Biochemist: How does an antibody grip a site where acidic and small polar side chains surround a few hydrophobic ones, mostly on helices and loops? That is the problem posed by this MmcQ/YjbR family DNA-binding protein from Enterococcus diestrammenae.

Target: MLQRAVVSEYISTNFGTSEDFLFEKHPSFGVFRHPISGKWFGVLMEIPRRKLYVSEADDEDIVILNVKINPELGEILRNKPGIYAAYHMNKQHWVSLDLSQLSELSEVVQLVEDSFKLTR

Starting Fv: VH: EVQLVESGGGVVQPGGSLRLSCAASGFTINTYLMHWVRQAPGKGLEWVSVIAATVGPKYYADSVKGRFSISRDDSKNSLYLQMNSLRTEDTALYYCAKQGYHVIEKRGTVQHFMDVWGQGTTVTVSS VL: QSVLTQPPSASGTPGQRVTISCSGSSSNIGGRYVNWYQQLPGTAPKLLIYSNNQRPSGVPDRFSGSKSGTSASLAISGLQSEDEADYYCAAYGGVLNYVFGGGTKLTVL

Backbone model:
Amino acid sequence: MLQRAVVSEYISTNFGTSEDFLFEKHPSFGVFRHPISGKWFGVLMEIPRRKLYVSEADDEDIVILNVKINPELGEILRNKPGIYAAYHMNKQHWVSLDLSQLSELSEVVQLVEDSFKLTR
Amino acid sequence: EVQLVESGGGVVQPGGSLRLSCAASGFTINTYLMHWVRQAPGKGLEWVSVIAATVGPKYYADSVKGRFSISRDDSKNSLYLQMNSLRTEDTALYYCAKQGYHVIEKRGTVQHFMDVWGQGTTVTVSS
Amino acid sequence: QSVLTQPPSASGTPGQRVTISCSGSSSNIGGRYVNWYQQLPGTAPKLLIYSNNQRPSGVPDRFSGSKSGTSASLAISGLQSEDEADYYCAAYGGVLNYVFGGGTKLTVL
Repeated sequence: MLQRAVVSEYISTNFGTSEDFLFEKHPSFGVFRHPISGKWFGVLMEIPRRKLYVSEADDEDIVILNVKINPELGEILRNKPGIYAAYHMNKQHWVSLDLSQLSELSEVVQLVEDSFKLTR
Repeated sequence: EVQLVESGGGVVQPGGSLRLSCAASGFTINTYLMHWVRQAPGKGLEWVSVIAATVGPKYYADSVKGRFSISRDDSKNSLYLQMNSLRTEDTALYYCAKQGYHVIEKRGTVQHFMDVWGQGTTVTVSS
Repeated sequence: QSVLTQPPSASGTPGQRVTISCSGSSSNIGGRYVNWYQQLPGTAPKLLIYSNNQRPSGVPDRFSGSKSGTSASLAISGLQSEDEADYYCAAYGGVLNYVFGGGTKLTVL
């Protein structure tokens, strides 16, 4: 299970930003924005499993990372373990990475870099 | 022992150029966010620039954008600030600073702050 | 102009409690953590308080920080002559990642 803090530290240190907590009703929602343009390129959220896994009876909280994608690669990406159609955001342009299904930071690095470039 | 030592300050005429250096010891410079912060005589702290870790982006204050360039040399564990088209308002003591962090264990969120500062190097821009 | 507003000066006598305010907005302090830096005369700034109210090792417990809404406060109890310095608040994160307050010159009378 990839830890929230590991992902947050990676993004902050390598992209020169930190989580912005914009939602009073959702204090765990941390947004990574480009420092200048303010465009979103990553969102860390703690959510109930049912928000991502529609048929699941277990409703324990999971941590997800949303990143922007090239929509032409969306089908290929969503076939990979731990990568799903985005919660909360446009499902054509975003995916959700379930950190409980991932084990190493290397599994998210390229997707975060691509999201950063796509949202410049 | 973690230290930052700035050098390269001096007196230069308006329109001139100057290159500042910051030698880091006790940590690997390319694993942290590194900043330049300046302080004009009798004034407060003004953030100037940051370079992100590894192959990360660079950001600048609006007051220096297009004139200043931040860089680092990982083999020398050193940070640089190239200052071009200097103006009298750039006169200041220039600090380099390392950004540290703390993990809030209950939520797993990460908090940032400038934990190590150098002693600064003085830049004077006058006719 | 600093988006974080501090009083330009504060003063107290030895043994008193002094507070220094830092006023911001929902786009900086309201959603983020506040740090405080101490700058003694002729020296580099030093981290004094991080994450609103945490003290680094070596900072006396007479220094304390707090945050409420869009404002933060640094309190110094048992004021000592060596506390005479400039104090800066800062808020990090998001669009305003690297913002310092204007600074407060504390005089010990």

Structural biologist: Every structure and outcome here comes from computation, not measurement. Numbering is sequential along each chain. Antibody residues are marked heavy or light; all others are the target's.

Biochemist: Which direction does affinity move with light G31Y?

Structural biologist: It is predicted to stay put. The glycine only grazes Phe21, whereas the tyrosine makes a backbone hydrogen bond with it and rests against Leu22. Those contacts bring no clear benefit, so the start remains the running best.

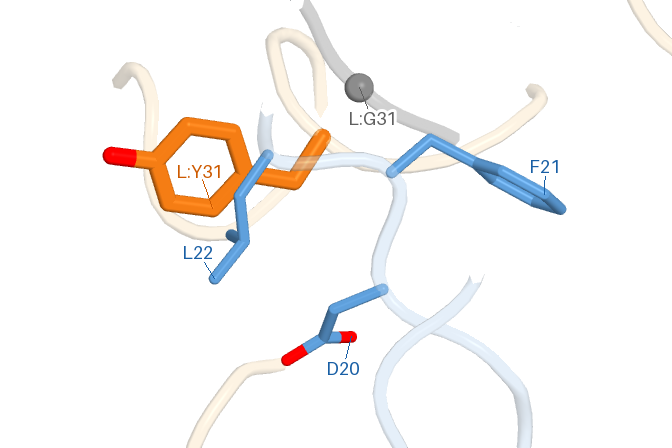
Light G31Y, with the old residue gray, the new one orange, and target Asp20, Phe21 and Leu22 blue. The close-ups each come from a single predicted structure, whose polar contacts are dashed; the text follows the consensus of the predictions, so the two can differ.

Biochemist: Does heavy L33I + heavy P57I + heavy H112Y + light Y98F retain, exceed or fall short of the running best's binding?

Structural biologist: It falls far short in the prediction. The original residues touch Thr13, Phe15 and Phe116 and hydrogen-bond to Ser12 and the Gly16 backbone. The variant cannot be placed reliably, and the responsible substitution is unclear.

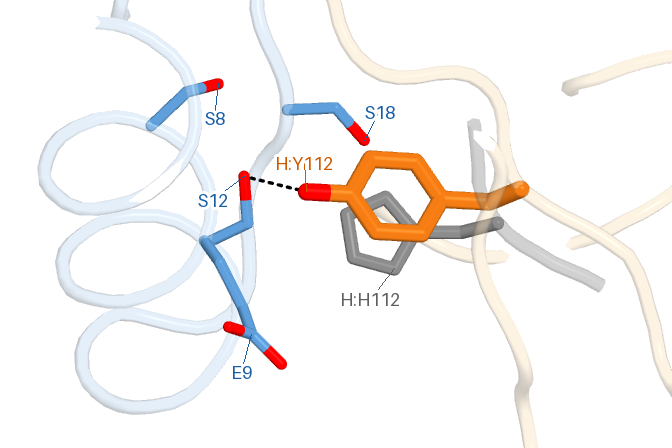
Heavy H112Y beside target Ser8, Glu9, Ser12 and Ser18.

Biochemist: Is heavy L33T + heavy A52T + heavy T109L + light R32H deleterious to binding?

Structural biologist: Yes, severely, as modelled. The replaced residues cover Thr13 through Gly16, touch Phe21 and form a salt bridge with Asp20. No trustworthy arrangement emerges to show what their replacements do.

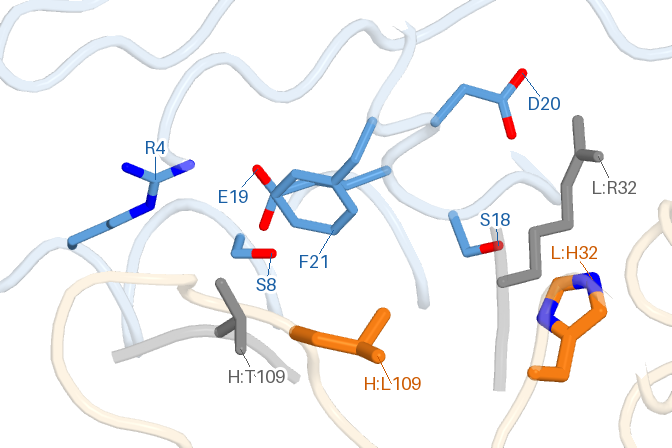
Heavy T109L + light R32H near target Arg4, Asp20 and Phe21.

Biochemist: Suppose someone swaps in heavy Y32N + light G31R. Is that an upgrade?

Structural biologist: Yes, a predicted upgrade, and the new running best. Where glycine only grazes Phe21, light Arg31 forms a salt bridge with Asp20 and leans on Leu22, despite the nearby positive charge of Arg33. Heavy position 32 skims Thr13 either way, and heavy Leu33 loses its Gly16 contact. The arginine plausibly helps, but neither substitution appears alone.

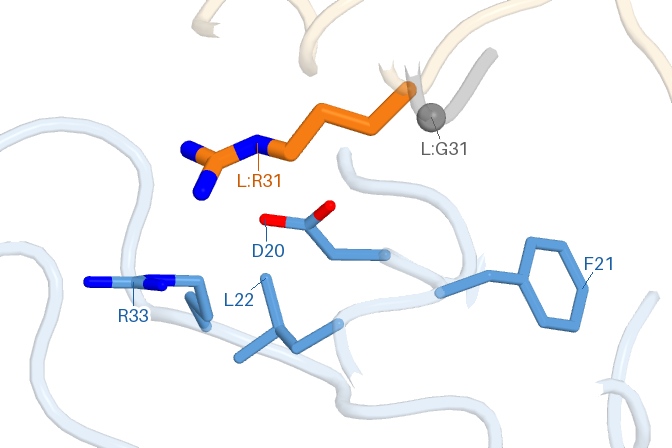
Light G31R with target Asp20, Phe21, Leu22 and Arg33.

Biochemist: Consider heavy L33F + heavy Y59S + heavy Y101R + light R32K. Does it raise, lower or preserve binding?

Structural biologist: It lowers predicted binding drastically. The original residues lie against Thr13, Pro35 and Glu9, hydrogen-bond to the Phe15 backbone and pair with Asp20. The variant has no reliable bound arrangement, and no single substitution can be blamed.

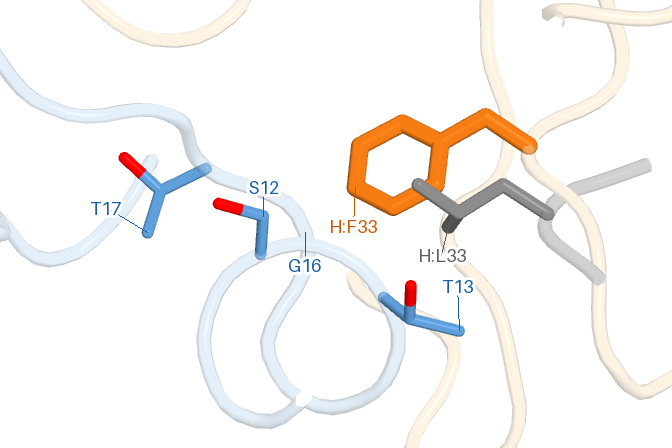
Heavy L33F near target Ser12, Thr13, Gly16 and Thr17.

Biochemist: Which way does affinity go with light R32A?

Structural biologist: It stays about level in the model. Alanine gives up the arginine's packing and salt bridge with Asp20, suggesting that this pairing is dispensable. Exposed salt bridges often barely repay the cost of displacing water. The running best keeps its arginine.

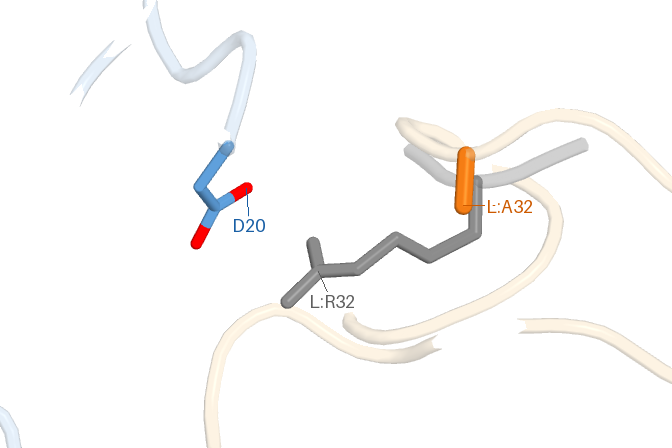
Light R32A beside target Asp20.

Biochemist: Does heavy L33G match, exceed or fall short of the running best?

Structural biologist: It falls far short, by the computation. Leucine lies against Thr13, and with glycine there is no dependable bound structure. Leucine's bulk may support both that contact and the shape of the antibody's surrounding loops.

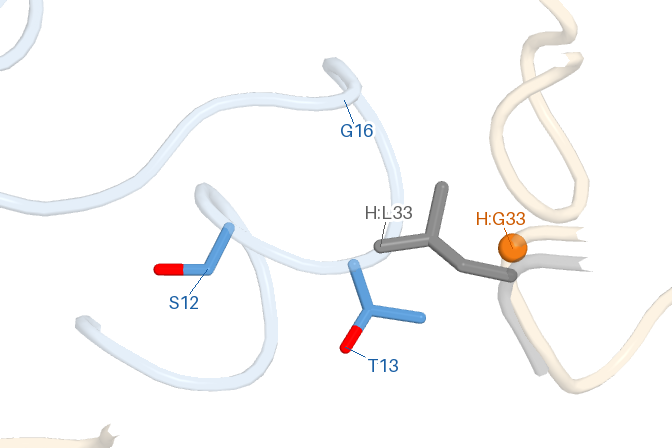
Heavy L33G near target Ser12, Thr13 and Gly16.

Biochemist: Is heavy A53Q deleterious?

Structural biologist: Yes, its expected binding is weaker. Glutamine keeps the backbone hydrogen bond to Thr13 and adds packing and a hydrogen bond at Asn14. However, alanine's packing on Thr13 disappears, and heavy Ala52 loses Asn14. Elsewhere, heavy His112 trades Ser12 for Glu9, and light Leu96 gains Gly16 and Thr17. The longer side chain may disturb a close fit.

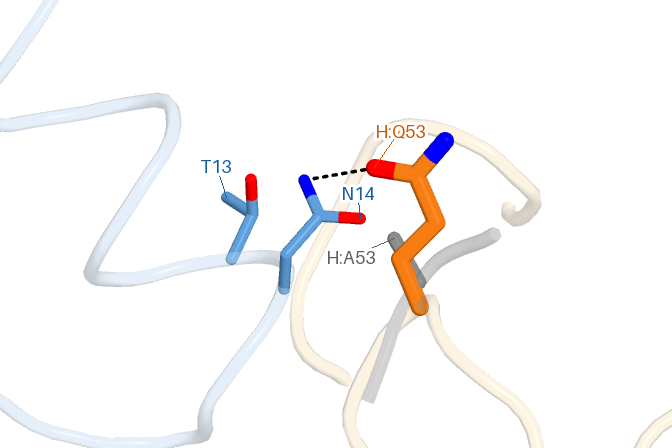
Heavy A53Q beside target Thr13 and Asn14.

Biochemist: Would swapping in heavy T109I be an upgrade?

Structural biologist: Yes, a predicted upgrade, and it joins the running best. Both residues contact Phe21, but isoleucine offers more hydrocarbon and no hydroxyl, which probably suits the aromatic ring. Meanwhile, heavy His112 switches from Ser12 to Glu9, and light Gly94 gains a backbone hydrogen bond to Thr17.

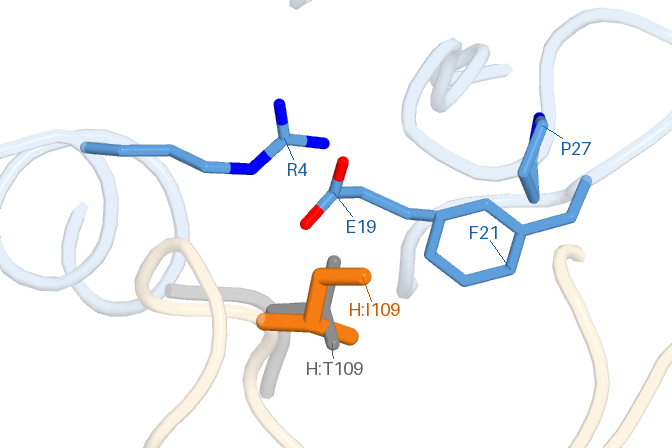
Heavy T109I among target Arg4, Glu19, Phe21 and Pro27.

Biochemist: Consider heavy L33I + heavy Y59F + light R31T + light L96I. Does it raise, lower or preserve binding?

Structural biologist: It greatly lowers computed binding. Packing on Thr13, Pro35 and Leu22 persists, and light Thr31 adds hydrogen bonds to Asp20 and the Phe21 backbone, while light Gly94 loses its bond to Thr17. These contacts do not explain so large a drop.

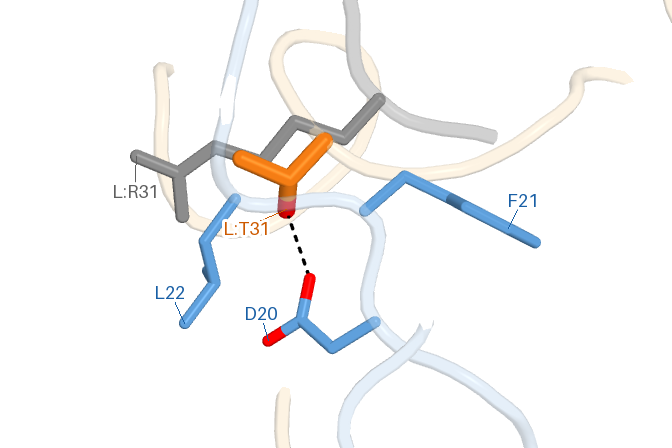
Light R31T with target Asp20, Phe21 and Leu22.

Biochemist: Where does affinity move with heavy P57E + heavy Y59G + heavy H112F + light R31H?

Structural biologist: Sharply downward, as modelled. Heavy positions 52 and 57 lose Phe15, and heavy position 59 loses Pro35. Heavy Phe112 touches Glu9 and Ser12 but cannot make histidine's hydrogen bond. Gains elsewhere, including light His31 against Asp20 and Phe21, do not compensate. Lost hydrophobic packing is a plausible cause, though no substitution is isolated.

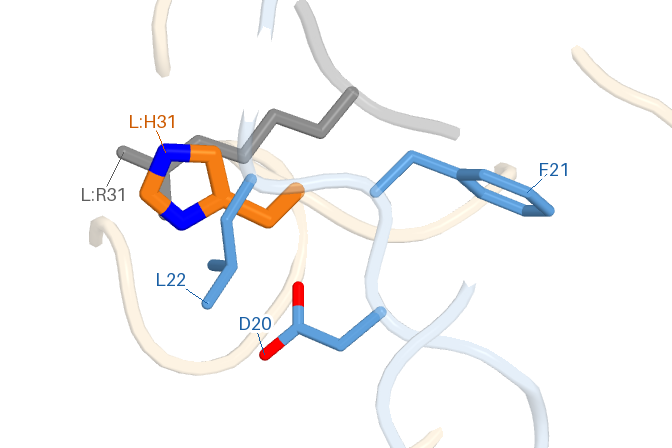
Light R31H near target Asp20, Phe21 and Leu22.

Biochemist: Does light Q54K retain, exceed or fall short of the running best's binding?

Structural biologist: It retains it, in the prediction. Neither residue makes lasting contact with the target, so the added charge has no evident partner. Light Gly94 loses its Thr17 bond without apparent cost. The running best is unchanged.

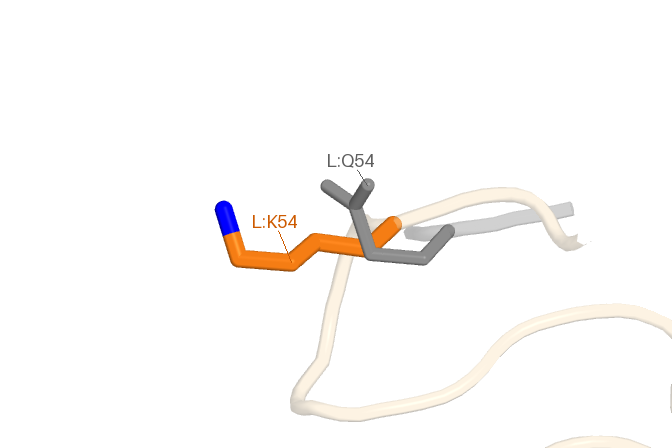
Light Q54K, with no target residue close enough to draw.

Biochemist: Is light R32N + light Y92N deleterious?

Structural biologist: No, it is neutral, as computed, and is not adopted. The Asp20 salt bridge and the tyrosine's packing on Ser18 fade to glancing contacts, while light Arg31 gains Phe21 and heavy His112 returns from Glu9 to Ser12. Neither replaced side chain seems essential.

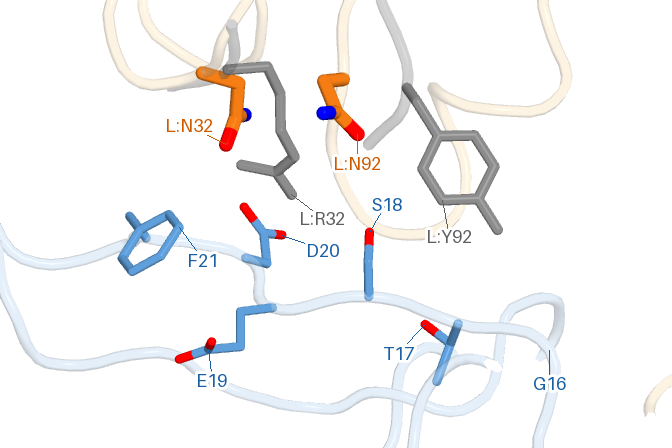
Light R32N + light Y92N along target Gly16 through Phe21.

Biochemist: Suppose someone swaps in heavy P57L + heavy K106P + light R32N + light Y92N. Is that an upgrade?

Structural biologist: Yes, it improves predicted binding and becomes the running best. Heavy Leu57 reaches both Phe15 and Phe116, where proline in the preceding best touches only Phe15, although heavy Ala52 loses that ring. Light Asn32 hydrogen-bonds to Asp20; light Asn92 and heavy Pro106 make no persistent contact. Since the light pair is neutral by itself, the heavy substitutions probably matter, through better packing on the aromatic rings, a stiffer loop, or both.

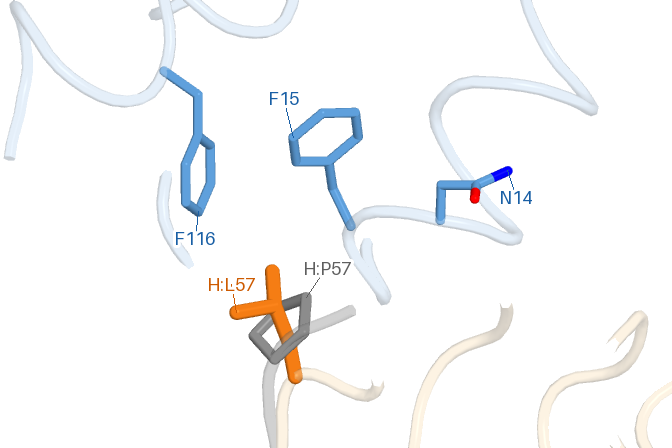
Heavy P57L beside target Asn14, Phe15 and Phe116.

Biochemist: Consider light G93S + light G94Y. Does it raise, lower or preserve binding?

Structural biologist: It preserves predicted binding, and neither substitution is kept. Light Ser93 only brushes Ser18. Light Tyr94 retains the backbone bond with Ser18, adds one to Thr17, and spreads over Asp20, Arg33, Pro35 and Gly38. The contacts do not reveal why that broader coverage brings no gain.

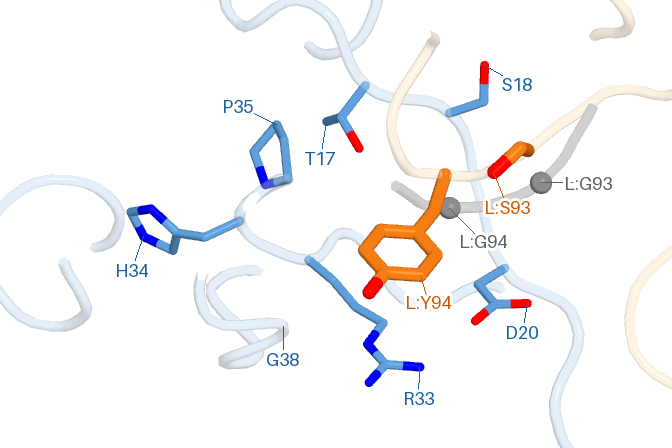
Light G93S + light G94Y near target Thr17, Ser18, Asp20, Arg33 and Pro35.

Biochemist: Which design is best overall?

Structural biologist: The one carrying heavy Y32N + heavy P57L + heavy K106P + heavy T109I + light G31R + light R32N + light Y92N. It is predicted to bind far better than the start, with a confidently modelled interface.

Final Fv: VH: EVQLVESGGGVVQPGGSLRLSCAASGFTINTNLMHWVRQAPGKGLEWVSVIAATVGLKYYADSVKGRFSISRDDSKNSLYLQMNSLRTEDTALYYCAKQGYHVIEPRGIVQHFMDVWGQGTTVTVSS VL: QSVLTQPPSASGTPGQRVTISCSGSSSNIGRNYVNWYQQLPGTAPKLLIYSNNQRPSGVPDRFSGSKSGTSASLAISGLQSEDEADYYCAANGGVLNYVFGGGTKLTVL

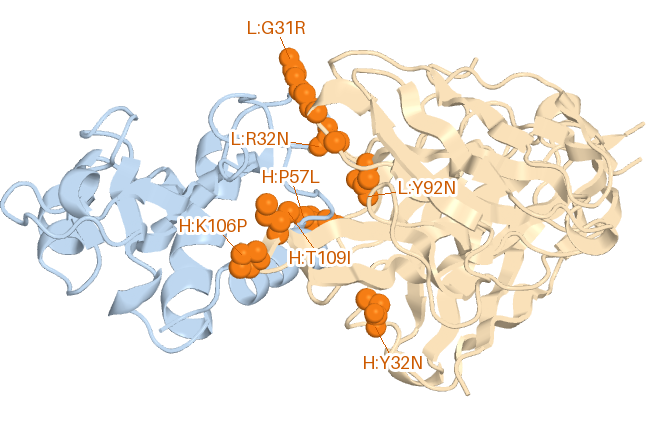
The whole final complex, with the target pale blue, the antibody pale orange and the changed side chains as orange spheres.

Biochemist: What does this target want from a binder?

Structural biologist: The predictions favor aliphatic side chains against its phenylalanines: heavy Ile109 on Phe21 and, less certainly, heavy Leu57 on Phe15 and Phe116. Beside Thr13, they favor keeping heavy Leu33 and the small heavy Ala53.

Polar contacts complete the modelled interface: heavy Thr54 bonds to Asn14, heavy Tyr59 to the Phe15 backbone, and heavy His112 to Glu9 and Ser18, while heavy Arg107 pairs with Glu46. Light Arg31 lies against Phe21 and Leu22, and with it present, light position 32 needs no positive charge.

The predictions argue against glycine at heavy 33, glutamine at heavy 53 and, tentatively, stripping away the packing on Phe15 and Pro35. Extra contacts alone are no reason to keep a substitution.